Interviewer: What surface does this binder cover, and what are we starting from? The target is a RelE/ParE family toxin of a type II toxin-antitoxin system from Burkholderiaceae.

Target sequence: MERYFMSRTSAVGLLVDTRQTVAKDLHDKPAHDASRQQQMLQDLDRLLLDVRIGRTREFEIETPNRIHVIVSD

Starting minibinder: MLDVKEEIELLLEQDPNPEEFLEILIKRRAKRFIYLLEKYRDAIKSGDEKSKEEIKSIEKLIEDNASRMAFLFGLYKKTVEEEEQ

Computed backbone of the complex, before any changes:
């Protein structure tokens, strides 16, 4: 699993970009099969807020590969 | 409020290492392309009627991902050119 040290600004940008991929996956799913992507979006929005305000400085995300992120600013 | 492209552009202006930031994003989009291509191949090999809608969906995701990679590379090229001045 790859490990990345990045600024808070970079981490926010990474999460914004990752969120776009999850949102696109959700848009193209049948309604009955969308709940997993909806949960992923909710989790990403919560994580994004926590990183923006400095509550969280270490997290893992997957899409498609799992990476470990450490905010080092 | 801001679309994704606009937000990335604003974040890039604040980033202390914009070249490295963009390299990370481009790398992840490249990995997503490979993932989507593998799903596309698997859907084609399936060959059943259900797979036809899935194939169209994956094609749209591949096209979106390619468009985002082109956008990110455009920013990367600009960033590298500005640093060489």
């Amino acid at each position: 699993m790859e490990r990345y040290f990045m600024s808070r600004t970079s981490a926010v940008g990474l999460l914004v970009d990752t969120r776009q991929t999850v949102a696109k996956d959700l848009h193209d799913k049948p309604a009955h099969d969308a709940s997993r992507q909806q949960q992923m979006l909710q989790d990403l929005d919560r994580l994004l807020l926590d990183v923006r305000i400095g509550r969280t400085r270490e997290f893992e995300i997957e899409t498609p590969n799992r990476i470990h992120v450490i905010v080092s600013d | 409020m801001l679309d994704v492209k606009e937000e990335i552009e604003l974040l890039l202006e604040q980033d202390p290492n914009p070249e490295e930031f963009l390299e990370i994003l481009i790398k992840r989009r490249a990995k997503r392309f490979i993932y989507l291509l593998e799903k596309y191949r698997d859907a084609i090999k399936s060959g059943d009627e259900k797979s036809k809608e899935e194939i169209k969906s994956i094609e749209k995701l591949i096209e979106d991902n390619a468009s985002r990679m082109a956008f990110l590379f455009g920013l990367y090229k600009k960033t590298v050119e500005e640093e060489e001045q």

Designer: It covers one face of a target helix, from T9 and S10 through D17 and Q20 to K24 and D25, along with neighbouring strands and loops carrying Y4, P64 and I67. Three binder helices and a loop meet that surface. All the structures and effects we discuss are computed predictions of the interface, not measurements.

Interviewer: If we make R29Y and K31H in the binder's second helix, do we lose affinity?

Designer: Yes, predicted affinity falls sharply. R29 forms a salt bridge with the target's D17 and a hydrogen bond with its Q20. Tyrosine hydrogen-bonds to D17 and touches T21, but has no charge. H31 still lies against the target's P64 and N65, without lysine's salt bridge to E2. Losing those charge pairs probably hurts, though this mutant cannot apportion the blame.

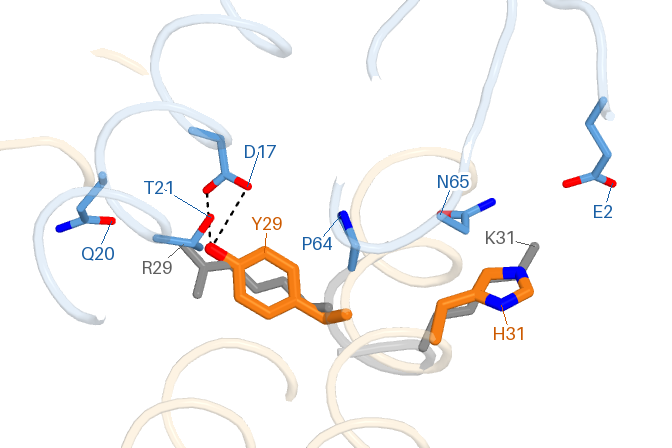
R29Y and K31H near the target's E2, D17, Q20 and P64, with old side chains gray, new ones orange and target residues blue. Each close-up shows one of several predicted models, with close polar atoms joined by dashes; the text goes by what most predictions agree on, which may be fewer bonds.

Interviewer: Help me understand how V4Q, in the first helix, affects recognition.

Designer: Predicted recognition looks essentially the same. Valine rests against the target's Q20, and glutamine reaches V16 as well. The extra contact brings no clear benefit, so the starting sequence remains the working design.

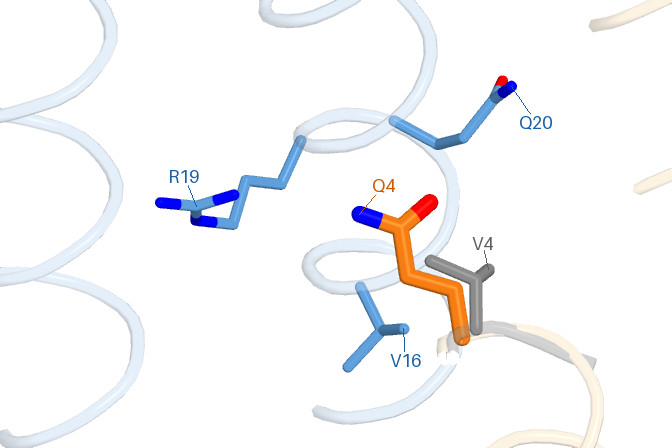
V4Q beside the target's V16, R19 and Q20.

Interviewer: Do I24W and Y35E render the binder less effective?

Designer: Yes, far less effective in the prediction, which finds no reliable bound arrangement. Both sit in the second helix, I24 against the target's Y4 and Y35 against its P64. Tryptophan may crowd the first site, and glutamate lacks a ring to cover proline, but neither idea can be checked here.

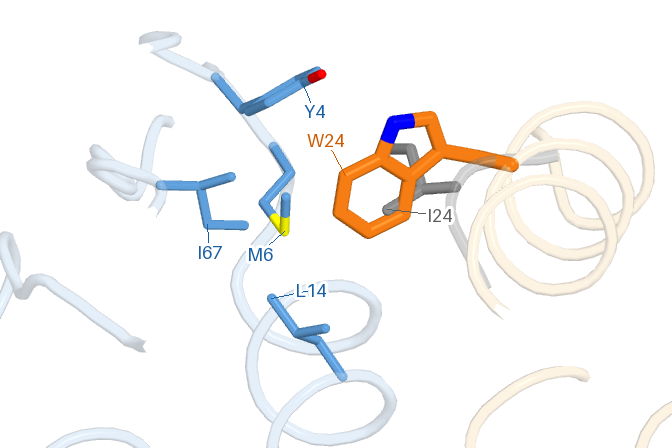
I24W with the target's Y4, M6, L14 and I67.

Interviewer: Is the R29N mutant likely to gain or lose affinity?

Designer: It is predicted to lose a great deal. Short, neutral asparagine makes no lasting contact with the target. The binder's R68 picks up a salt bridge to the target's D17, but both R68 and D64 let go of its Q20. I infer that R29 helps organise this whole polar patch.

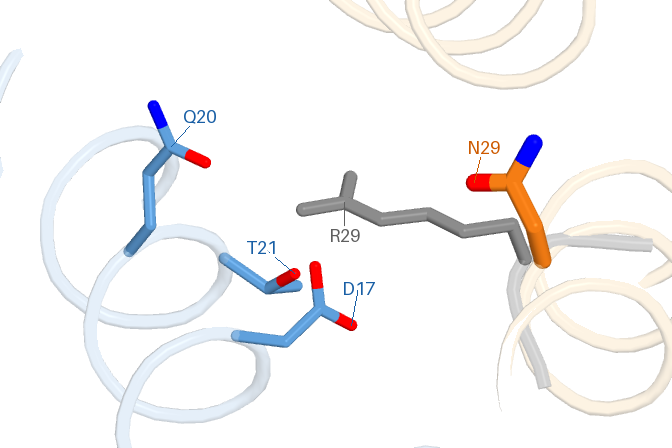
R29N with the target's D17, Q20 and T21.

Interviewer: If we make L25F, does affinity drop?

Designer: Yes, steeply, by the prediction. This second-helix leucine sits against the target's L14 and D17, whereas phenylalanine meets G13 and L14. The binder's R29 and D64 both lose their hydrogen bonds to the target's Q20, so the larger ring may shift how the helices sit together.

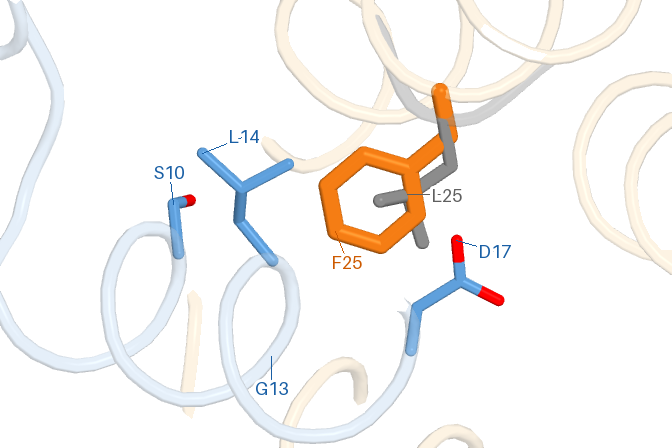
L25F among the target's S10, G13, L14 and D17.

Interviewer: What do F21I and D64L do to recognition?

Designer: Predicted recognition suffers badly. F21, in the second helix, covers the target's S10 and G13, where glycine leaves room for a ring. Isoleucine reaches only S10. In the third helix, leucine still touches the target's K24 but gives up aspartate's salt bridge to it and hydrogen bond to Q20. Either swap could be responsible.

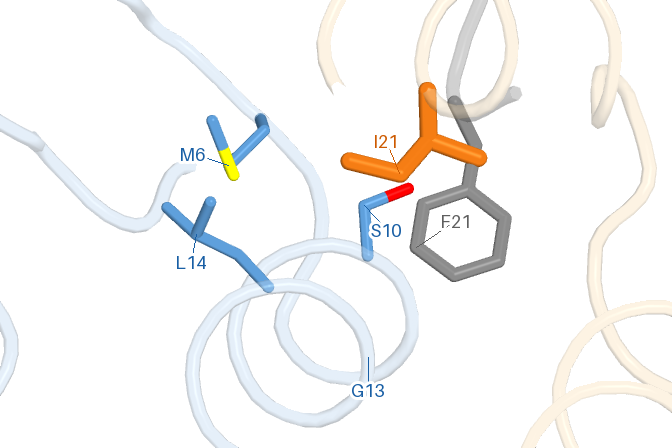
F21I near the target's M6, S10, G13 and L14.

Interviewer: Is the binder less effective with I8K and Y35V?

Designer: Yes, it is predicted to be much less effective, and the complex has no trustworthy structure. I8, in the first helix, only grazes the target's V16 and D17, while Y35 covers its P64. Lysine might disturb the binder's own packing, and valine might fall short of the proline, but those are guesses.

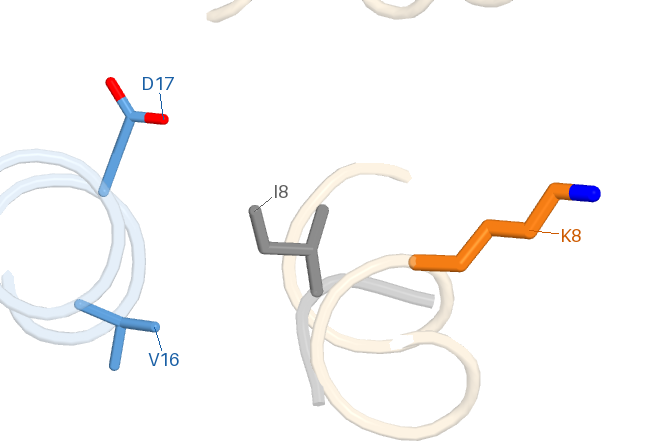
I8K beside the target's V16 and D17.

Interviewer: Would you expect L25F with R29E to gain or lose affinity?

Designer: I expect a heavy loss, and no dependable binding position emerges. L25F is already costly alone. R29E also replaces the positive partner of the target's D17 with a negative charge, which would plausibly repel it.

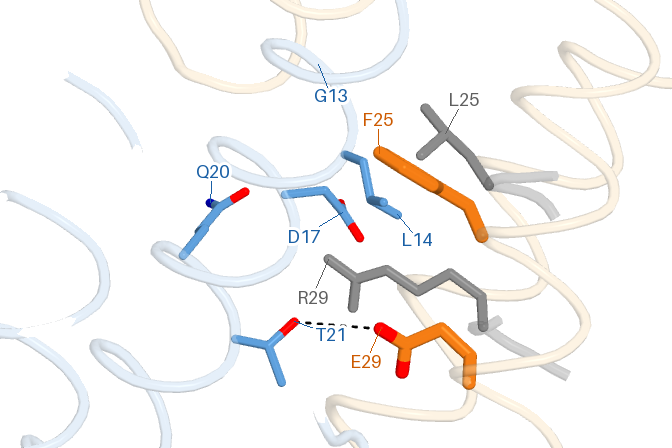
L25F and R29E with the target's G13, L14, D17, Q20 and T21.

Interviewer: If we make L11M and R28W, do we lose affinity?

Designer: Yes, the predicted loss is large, and the binder cannot be placed with confidence. L11, in the first helix, nestles against the target's T9 and V12. R28, in the second, lies along its L14 and I67 and hydrogen-bonds to the T63 backbone. Tryptophan may be too bulky, or methionine may fit poorly; the pair cannot tell us which.

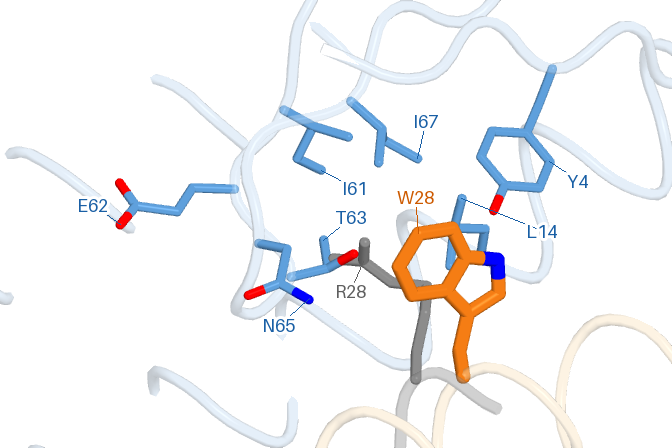
R28W near the target's Y4, L14, T63 and I67.

Interviewer: How does R29Y alone affect recognition?

Designer: It suffers greatly in the prediction. Tyrosine hydrogen-bonds to the target's D17 and T21, but the salt bridge is gone, and neither position 29 nor the binder's D64 bonds to the target's Q20. So this swap is damaging even without K31H, suggesting that neutral hydrogen bonds cannot replace arginine's charge and reach.

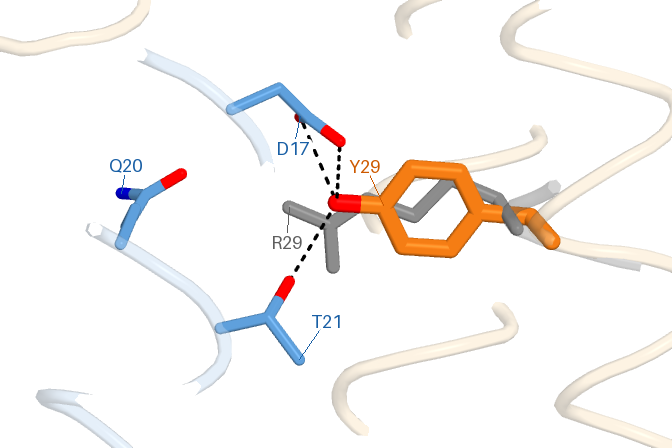
R29Y with the target's D17, Q20 and T21.

Interviewer: Do D15Y and I24M make the binder less effective?

Designer: Yes, much less, as modelled. D15, in the loop after the first helix, hydrogen-bonds to the target's S10, including its backbone, while tyrosine merely leans on it. M24 extends the contact from the target's Y4 to M6 and L14. Broader packing does not rescue the pair, and I suspect the lost hydrogen bonds, though neither swap is isolated.

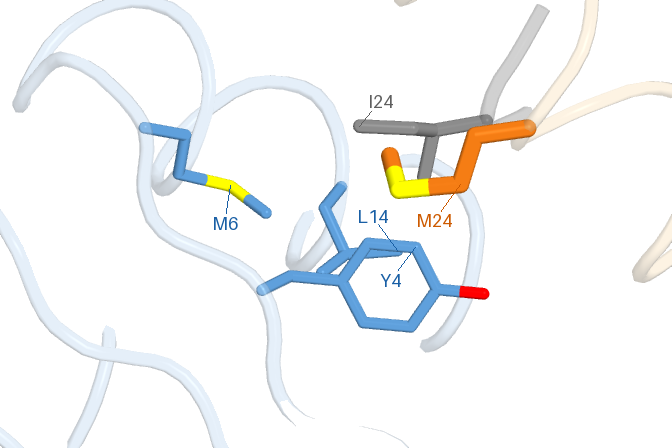
I24M against the target's Y4, M6 and L14.

Interviewer: Assess whether F21Y is likely to gain or lose affinity.

Designer: It is predicted to lose substantially. The ring still covers the target's S10 and G13, so its own contacts do not explain the result. Elsewhere, the binder's P16 leaves the target's S7, and D64 and R68 leave its Q20. Perhaps accommodating the hydroxyl nudges the binder out of place.

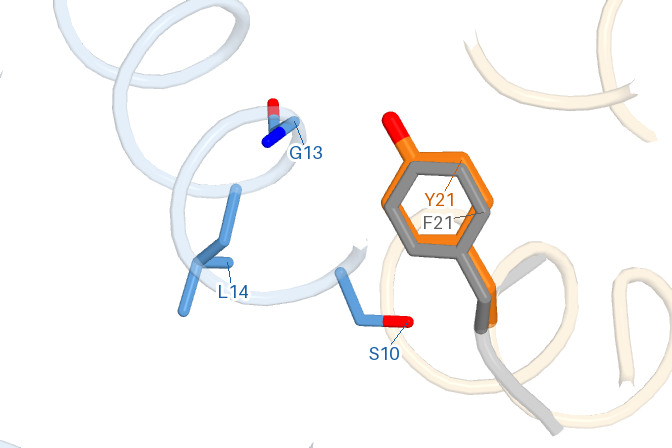
F21Y over the target's S10, G13 and L14.

Interviewer: If we make K60I and D64I in the third helix, does affinity fall?

Designer: Yes, predicted affinity falls a long way. Position 60 only brushes the target's D28 with either side chain. I64 touches the target's K24 but cannot pair with its charge or hydrogen-bond to Q20. That resembles D64L and suggests this spot prefers aspartate, although both come with a second swap.

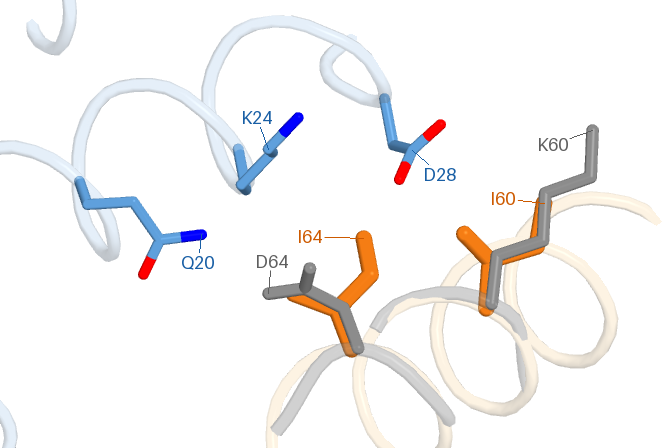
K60I and D64I facing the target's Q20, K24 and D28.

Interviewer: What is the effect of V4T and K60R on recognition?

Designer: Predicted recognition improves. T4 touches the target's V16 as well as Q20, and R60 forms a salt bridge with its D28, which lysine hardly reaches. Since V4Q adds the same V16 contact without benefit, the salt bridge is the likelier cause, but that is an inference. Both swaps enter the working design.

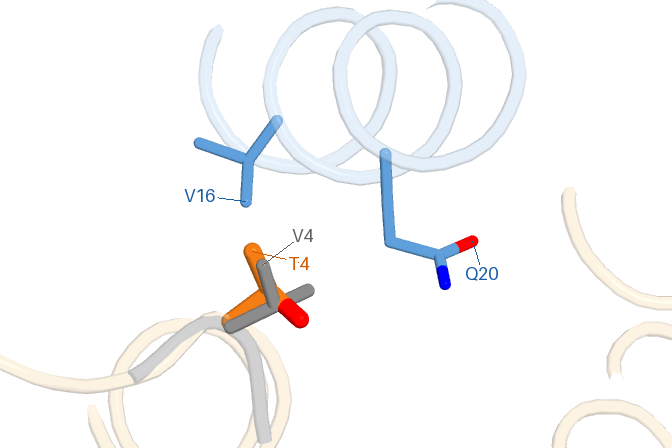
V4T beside the target's V16 and Q20.

Interviewer: Do R32Y and D64Q render that design less effective?

Designer: Yes, the prediction is plainly worse. R32, in the second helix, touches the target's T21 and pairs with its D25. Tyrosine keeps T21 and takes over the P64 contact from the binder's Y35, but forms no salt bridge. Q64 loses the bonds to the target's K24 and Q20. The missing charge pairs probably outweigh the new packing.

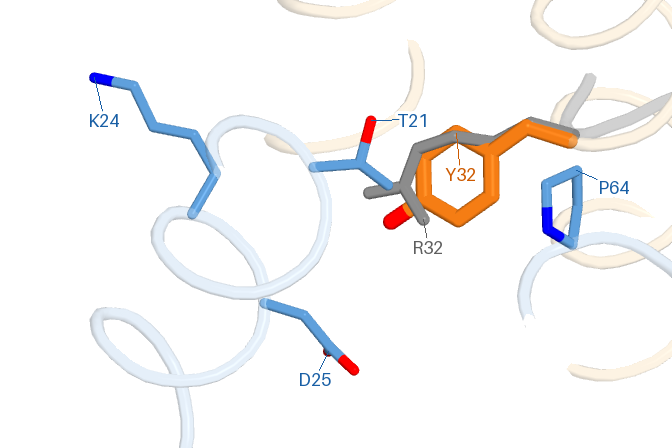
R32Y with the target's T21, K24, D25 and P64.

Interviewer: Is a mutant with R29E and K31I likely to gain or lose affinity?

Designer: It is expected to lose heavily against the working design. E29 puts a negative charge close to the target's D17. I31 keeps contact with the target's P64 and N65 but drops the salt bridge to E2. The binder's R68 again pairs with D17, apparently without compensating.

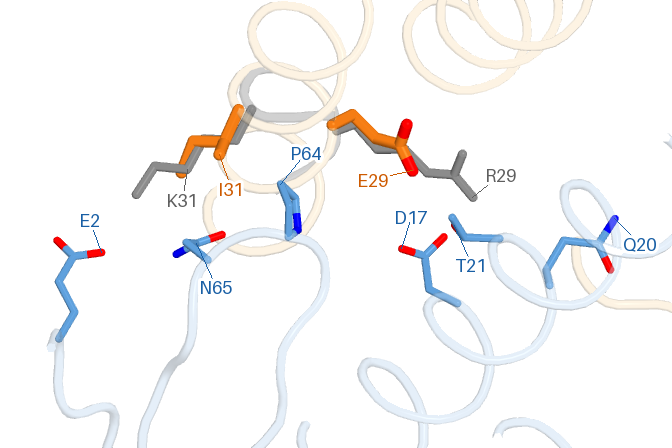
R29E and K31I near the target's E2, D17, Q20 and P64.

Interviewer: If we make R28F, do we lose affinity?

Designer: No, we are predicted to gain it. Arginine hydrogen-bonds to the target's T18 and T63 backbone while lying along L14 and I67. Phenylalanine gives up those bonds and settles among Y4, L14, T63 and I67. The binder's D15 and F21 also gain contact with the target's T9. This largely hydrophobic pocket seems to suit a ring, though the R28W pair hints at a size limit. The swap joins the working design.

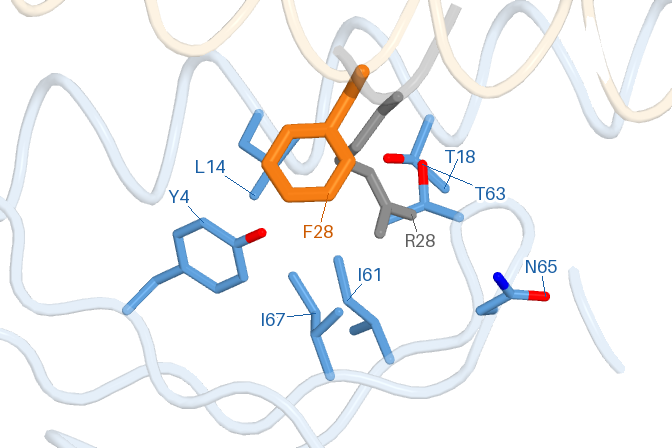
R28F among the target's Y4, L14, T18, T63 and I67.

Interviewer: Which design comes out best overall?

Designer: The one carrying V4T, R28F and K60R. It is predicted to bind better than the start, with a confidently modelled interface.

Final sequence: MLDTKEEIELLLEQDPNPEEFLEILIKFRAKRFIYLLEKYRDAIKSGDEKSKEEIKSIERLIEDNASRMAFLFGLYKKTVEEEEQ

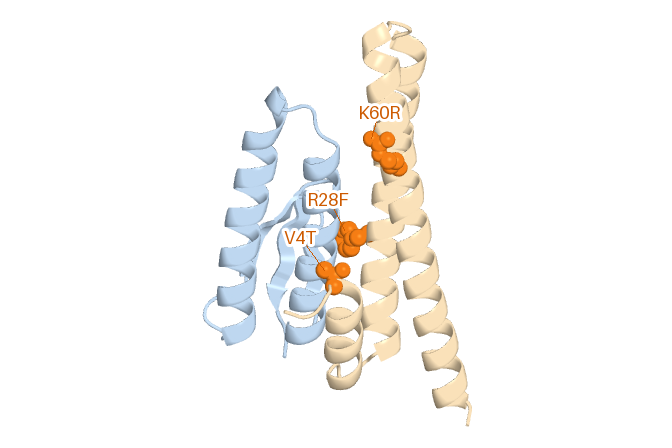
The whole final complex, with the target pale blue, the binder pale orange and the side chains that differ from the start as orange spheres.

Interviewer: So what does this target want from a binder?

Designer: The predictions favor closely fitted hydrophobic side chains in the second helix: F28 in the target's pocket of Y4, L14 and I67, L25 against its L14, and F21 over its S10 and G13. Beside them, they favor arginine at 29, pairing with the target's D17 and bonding to its Q20. Single swaps support each of those choices.

With evidence only from paired swaps, they also favor matching charges: the binder's K31, R32, R60 and D64 opposite the target's E2, D25, D28 and K24, respectively. The same caution applies to keeping the binder's D15 for hydrogen bonds to the target's S10, and its Y35 to cover the target's P64. Binder position 4 appears to tolerate polar side chains.

The predictions argue against neutral or acidic residues at 29, a ring at 25, an added hydroxyl at 21, and trading salt bridges for packing alone.